Substitutions in a nanobody against a Herbaspirillum DUF1488 domain-containing protein

The target was a DUF1488 domain-containing protein from Herbaspirillum: MHTSRIKFFKGFQIEVTVTSFGVHFYSFTNIRRLTKISAAGGESIFSEWIDQRARSCAMAFQNAFERAHTEIEKHEMHG

The starting nanobody, numbered sequentially, was: QVQLQESGGGLVQAGDSLRLSCTTSGSISNVFIWGWFRQAPGEEREFGASITRGGNTDYADSVKGRFTISRDNAKNTVYLQMNSLKAEDTAVYYCAAVSVRRGWGIDVYEYWGQGTQVTVSS

The predicted pose of the binder on its target:
Amino acid sequence: MHTSRIKFFKGFQIEVTVTSFGVHFYSFTNIRRLTKISAAGGESIFSEWIDQRARSCAMAFQNAFERAHTEIEKHEMHG
Amino acid sequence: QVQLQESGGGLVQAGDSLRLSCTTSGSISNVFIWGWFRQAPGEEREFGASITRGGNTDYADSVKGRFTISRDNAKNTVYLQMNSLKAEDTAVYYCAAVSVRRGWGIDVYEYWGQGTQVTVSS
């Protein structure tokens, strides 16, 4: 079973999917730059399972979105 | 078509060690979590241990300190080293894996092996 949420930050779309395995929750995060040409967004700048185990689904989402904000900031700093 | 293949089960005495192996088929890509579950007769399948692609491990309380999960990425193999085995460890042990495929969204796939019997006699 998995659940997804989408948020937007600084012209990027952040899609996080959380799944349970064993007694913990794990998240997969994809970040895309929004463009006027594509509803699915542009090229992905970050796509990875967050290797940070969480005890609840809510915490897994919180951790993933915090990580995503950091990755976007790093991306904006470098290019 | 076998996606995960367990091996290494058998009959052992209490106190013995046993190492299980689980090989992932080449057709499964982007596995991020491997795990071992077990099911004793008449009981529900229960979590034993897991390891993520980044190397983080997790264990059920009943096996902590006795079981060790590890993996070899080059061989697409996950291992379960079981030490200080007890009669209550008798079960069918199942390998499981979770993979991700990207499309319009994120697709999550769970794979299960057929199981290998571990029997621990007193």

All structures and outcomes were computed predictions, with none measured experimentally.

Introducing glycine 103 to arginine and glycine 105 to arginine into the binder's CDR3 increased its predicted affinity. Arg105 formed a salt bridge with target Glu15, which glycine had only grazed, and Arg103 made a backbone hydrogen bond to target Arg32. The charge pair plausibly helped, and this candidate became the incumbent.

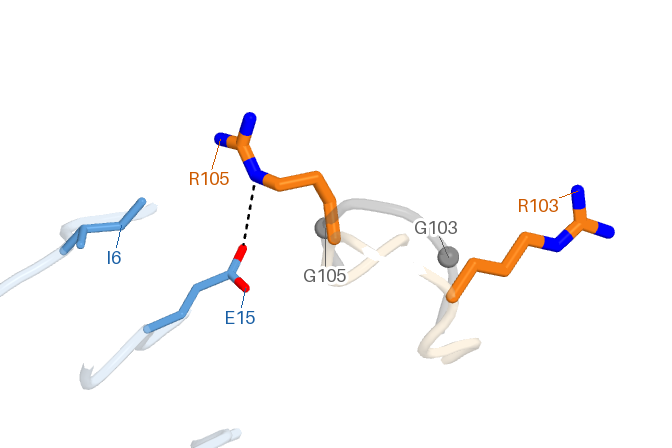
Glycines 103 and 105 to arginine, with old residues gray, new ones orange, and target Ile6 and Glu15 blue. Here and below, any dashes link polar atoms that lie close in one sampled model; the discussion ignores those that don't recur across predictions.

Phenylalanine 32 to arginine, asparagine 56 to aspartate and arginine 103 to serine yielded a binder predicted to grip more firmly than the incumbent. In CDR1, binder Arg32 exchanged aromatic packing for a salt bridge with target Asp51 and contact with target Phe28. That charge pair may have outweighed the hydrogen bonds lost at binder positions 52, 56, 102 and 103. All three substitutions were kept.

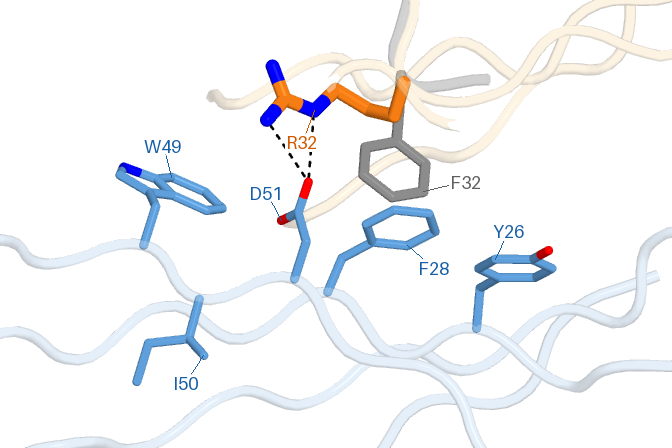
Phenylalanine 32 to arginine, with target Tyr26, Phe28, Trp49 and Asp51.

With threonine 57 to glutamine, arginine 102 to leucine and glutamate 110 to tyrosine introduced, predicted affinity rose. Leu102 retained contact with target Trp49 and added Asn30 and Arg32, perhaps also relieving repulsion from that arginine. Gln57 made a backbone hydrogen bond to target Arg53, and Tyr110 hydrogen-bonded to target Thr19. This candidate became the incumbent.

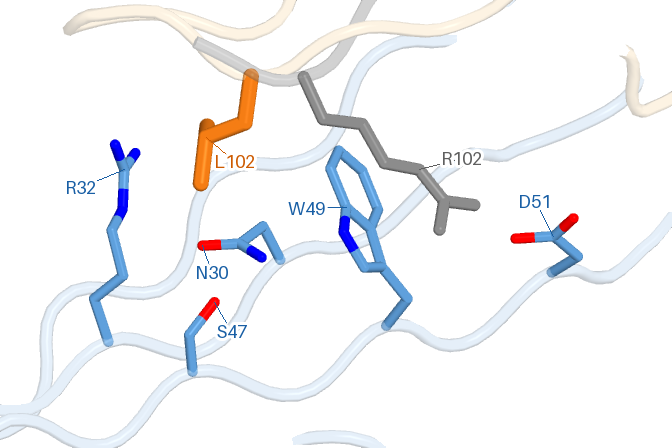
Arginine 102 to leucine, with target Asn30, Arg32 and Trp49.

The combination of arginine 32 to leucine, glycine 35 to alanine and threonine 52 to arginine was notable because it greatly impaired predicted binding. Leu32 lost the salt bridge to target Asp51. Arg52 in CDR2 supplied another, but lay near target Arg53, where repulsion may have offset it. Ala35 packed against target Phe21, while binder Ser50 lost that contact. The incumbent was retained.

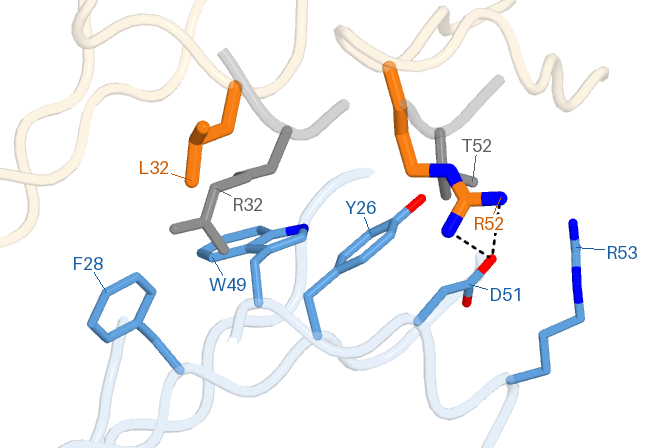
Arginine 32 to leucine and threonine 52 to arginine, with target Asp51 and Arg53.

With arginine 32 to tyrosine, aspartate 56 to asparagine and aspartate 58 to arginine, modelled binding came out far weaker than for the incumbent. Tyr32 kept only its contact with target Trp49. Asn56 and Arg58 both engaged target Asp51, but the reversal at position 58 replaced a salt bridge to target Arg53 with a like-charge pair, a probable cost.

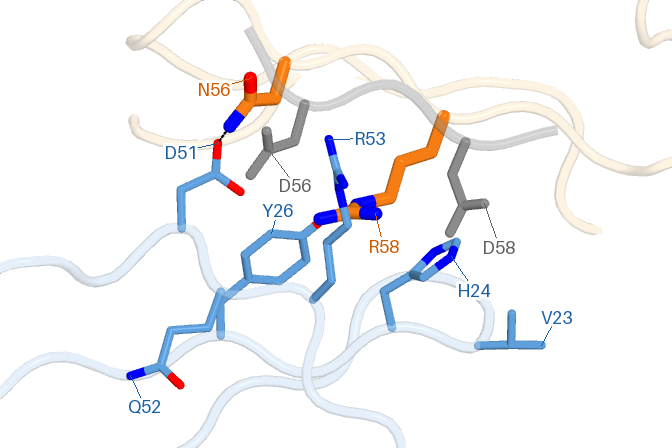
Aspartate 58 to arginine and aspartate 56 to asparagine, with target His24, Asp51 and Arg53.

Introducing threonine 52 to isoleucine, leucine 102 to serine and isoleucine 106 to valine sharply decreased predicted affinity. Ile52 still rested against target Tyr26. Both smaller CDR3 residues lost target Asn30, and Val106 also lost target Thr17. A hydrogen bond from Ser102 to target Arg32 apparently could not replace the nonpolar packing.

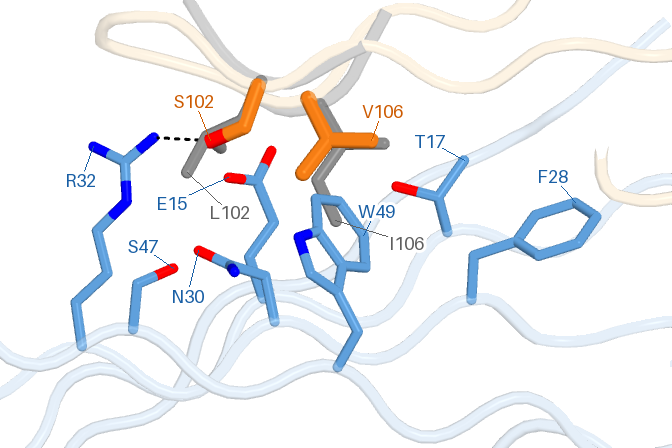
Isoleucine 106 to valine and leucine 102 to serine, with target Thr17, Asn30 and Trp49.

Aspartate 58 to glutamate, valine 98 to alanine and leucine 102 to alanine yielded a binder expected to hold far less firmly. It could not be placed reliably on the target, so its contacts were unknown. In the incumbent, Val98 had covered target Phe21 and Phe28, and Leu102 target Trp49, surfaces that alanine might struggle to reach.

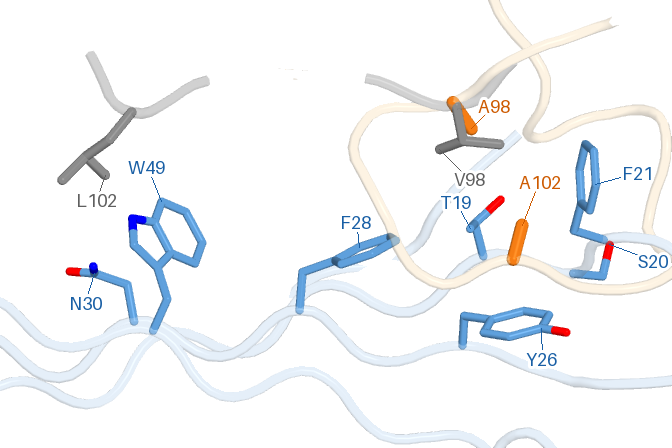
Leucine 102 and valine 98 to alanine, overlaid on the incumbent's pose, with target Phe21, Phe28 and Trp49.

With serine 50 to glycine, valine 98 to phenylalanine and valine 108 to isoleucine introduced, computed affinity fell steeply. Phe98 reached target Thr19 and Trp49 but left Phe28, while binder positions 50 and 96 lost their packing on target Phe21. Ile108 preserved valine's contacts. The added ring may have disturbed a closely fitted patch.

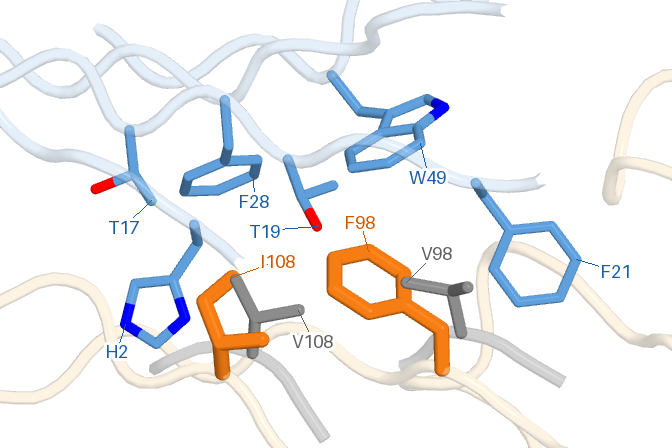
Valine 98 to phenylalanine and valine 108 to isoleucine, with target His2, Phe21 and Phe28.

Arginine 32 to lysine, glycine 35 to leucine and alanine 96 to glycine merited attention because they severely impaired predicted binding. Despite its positive charge, Lys32 made no salt bridge to target Asp51. Leu35 met target Phe21, but the pose shifted and binder Ile33 and Gly96 no longer touched that ring, suggesting crowding.

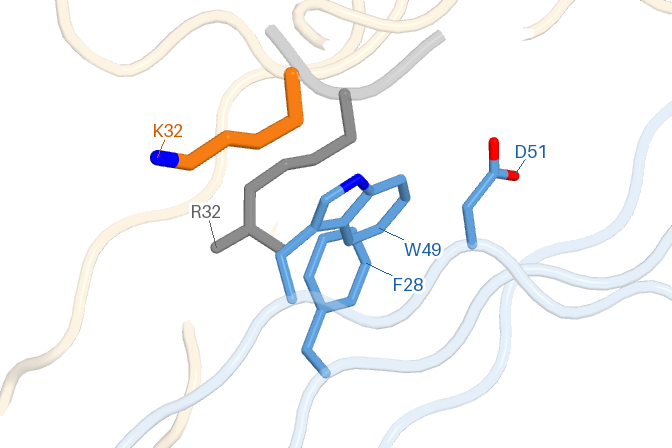
Arginine 32 to lysine, with target Phe28, Trp49 and Asp51.

With arginine 32 to asparagine and tryptophan 104 to arginine, predicted binding came out weaker than for the incumbent. The short, neutral Asn32 lost target Asp51 and Phe28. Arg104 lacked tryptophan's backbone hydrogen bond to target Arg32 and only brushed the surface. Either loss could have contributed.

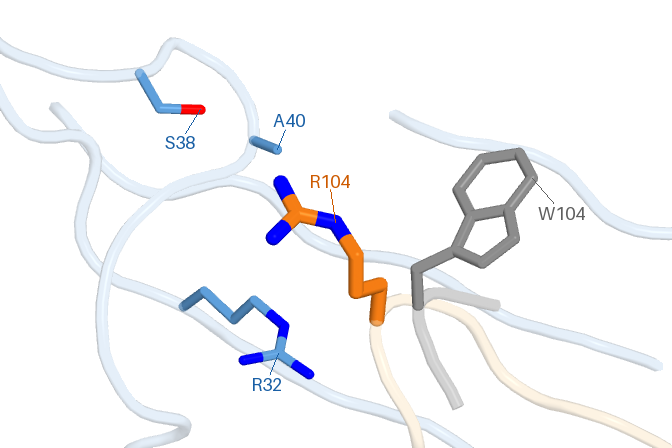
Tryptophan 104 to arginine, with target Arg32, Ser38 and Ala40.

Introducing isoleucine 33 to serine, glycine 35 to alanine and serine 50 to asparagine greatly decreased predicted affinity. No dependable pose emerged to explain the result. All three positions had bordered target Phe21, and Ile33 had also contacted target Tyr26 and Phe28, an aromatic setting probably ill suited to serine.

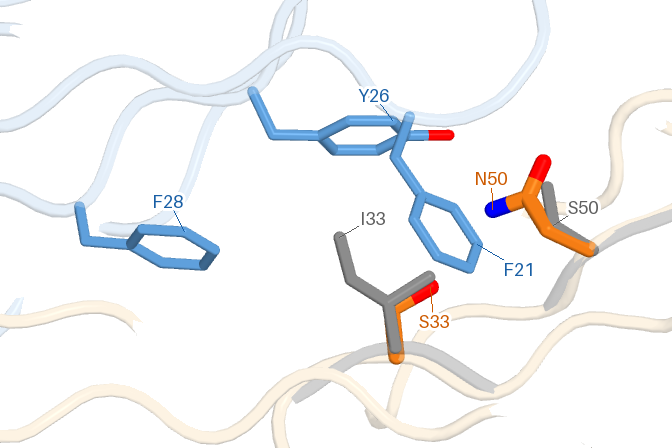
Isoleucine 33 to serine and serine 50 to asparagine, overlaid on the incumbent's pose, with target Phe21, Tyr26 and Phe28.

Leucine 102 to serine, serine 103 to tyrosine and arginine 105 to lysine yielded a binder predicted to grip less firmly. Ser102 again traded packing for a hydrogen bond, and Tyr103 remained peripheral. Lys105 lost the salt bridge to target Glu15 and contact with target Ile6, suggesting that arginine's reach and shape mattered alongside its charge.

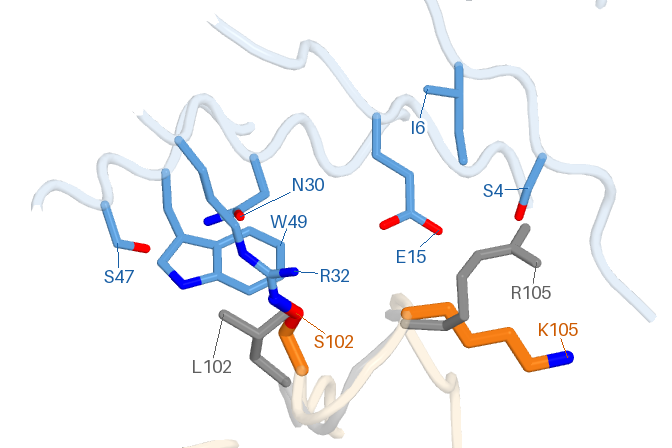
Leucine 102 to serine and arginine 105 to lysine, with target Ile6, Glu15, Asn30 and Arg32.

With glycine 35 to proline and aspartate 58 to asparagine introduced, modelled affinity fell sharply. Asn58 hydrogen-bonded to target His24, Tyr26, Asp51 and Arg53, but could not form aspartate's salt bridge. Pro35 packed against target Phe21, and binder Arg32 lost its bridge to target Asp51. The missing charge pairs, or backbone strain from proline, may have been responsible.

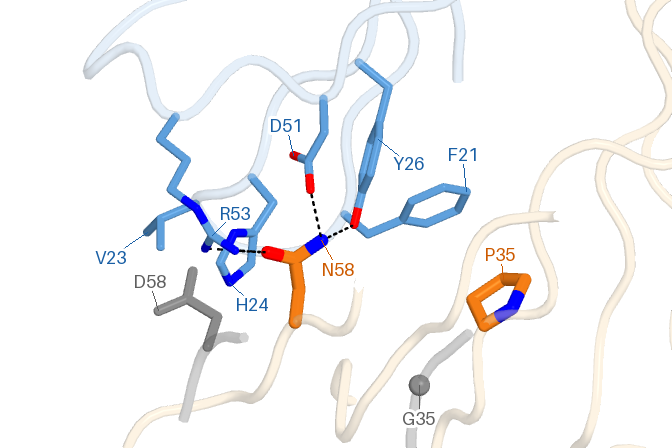
Aspartate 58 to asparagine and glycine 35 to proline, with target Phe21, His24 and Arg53.

Aspartate 56 to tryptophan, valine 100 to phenylalanine and valine 108 to glutamate were of interest because they strongly impaired computed binding. Neither aromatic residue gained a partner, while binder Ala96 lost target Phe21 and binder Val98 lost target Phe28. Glu108 hydrogen-bonded to target His2 and Thr19 but left Thr17. Added bulk may have loosened the neighboring packing.

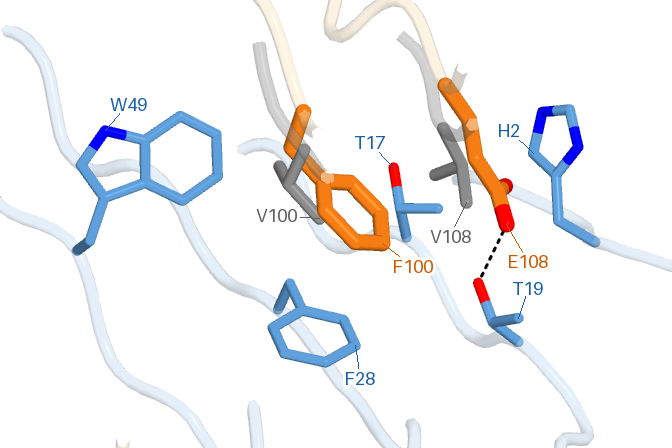
Valine 108 to glutamate and valine 100 to phenylalanine, with target His2, Thr19, Phe28 and Trp49.

With arginine 32 to methionine, glycine 54 to asparagine and leucine 102 to arginine, predicted binding came out much weaker than for the incumbent. Met32 kept target Phe28 but had no charge to pair with target Asp51. Arg102 merely grazed target Asn30, giving up leucine's packing. Position 54 made no stable contact either way, so the other two substitutions seemed likelier causes.

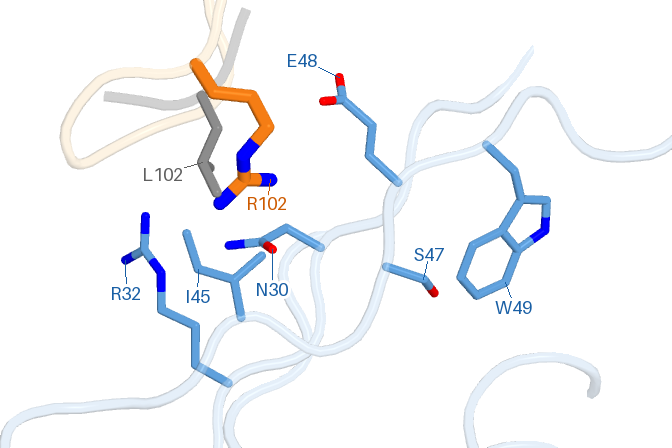
Leucine 102 to arginine, with target Asn30, Arg32 and Trp49.

Introducing serine 50 to aspartate and valine 98 to isoleucine decreased predicted affinity. Asp50 gained hydrogen bonds to target His24 and Tyr26 and a salt bridge to target Arg53, while Ile98 added target Tyr26. These gains did not explain the outcome. Binder positions 33 and 50 both lost target Phe21, however, and burying a carboxylate may have been costly.

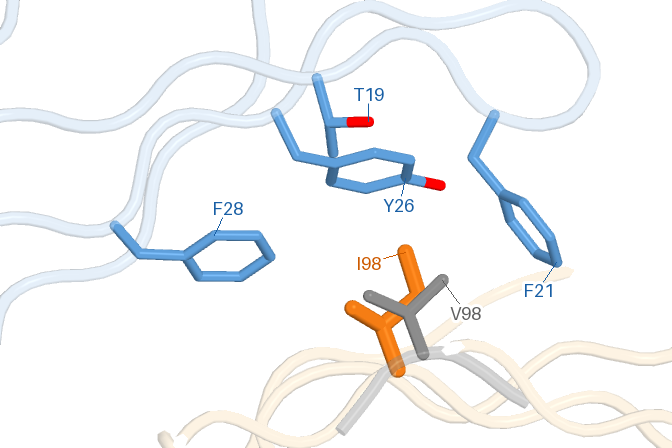
Valine 98 to isoleucine, with target Phe21, Tyr26 and Phe28.

Valine 98 to tyrosine, valine 100 to leucine and arginine 105 to lysine yielded a binder predicted to grip far less firmly. Like phenylalanine, Tyr98 left target Phe28 for Thr19 and Trp49, and binder Ala96 again lost target Phe21. Leu100 kept valine's partners, while Lys105 again failed to bridge to target Glu15. Both packing and charge pairing probably suffered.

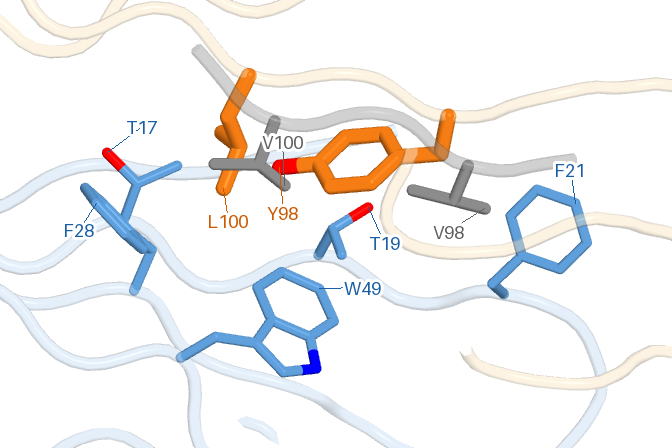
Valine 98 to tyrosine and valine 100 to leucine, with target Phe21, Phe28 and Trp49.

The third candidate was the best overall, with a confidently modelled interface and far stronger predicted binding than the starting nanobody. It carried Arg32, Asp56, Gln57, Leu102, Ser103, Arg105 and Tyr110: QVQLQESGGGLVQAGDSLRLSCTTSGSISNVRIWGWFRQAPGEEREFGASITRGGDQDYADSVKGRFTISRDNAKNTVYLQMNSLKAEDTAVYYCAAVSVRLSWRIDVYYYWGQGTQVTVSS

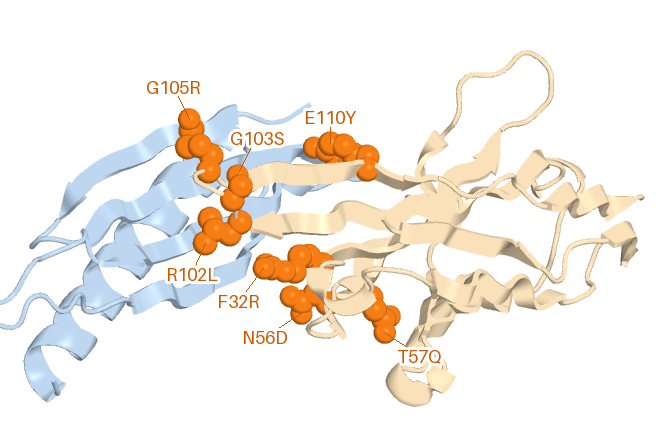
The final complex, with the target pale blue, the binder pale orange and substituted side chains as orange spheres.

Because substitutions came in groups, preferences at single positions remained inferences. The predictions favored covering the target's strand face at Phe21, Tyr26, Phe28 and Trp49 with aliphatic side chains, namely binder Ile33, Ala96, Val98, Val100, Leu102 and Ile106, alongside the small Gly35 and Ser50. Around this patch they favored salt bridges from binder Arg32 to target Asp51, binder Asp58 to target Arg53 and binder Arg105 to target Glu15, with binder Tyr110 hydrogen-bonding to target Thr19. They disfavored binders with aromatic rings at 98 or 100, larger residues at 35, smaller ones at 33, 102 or 106, lysine at 32 or 105, or positive charge beside target Arg53. Extra hydrogen bonds did not appear to repay lost packing or salt bridges.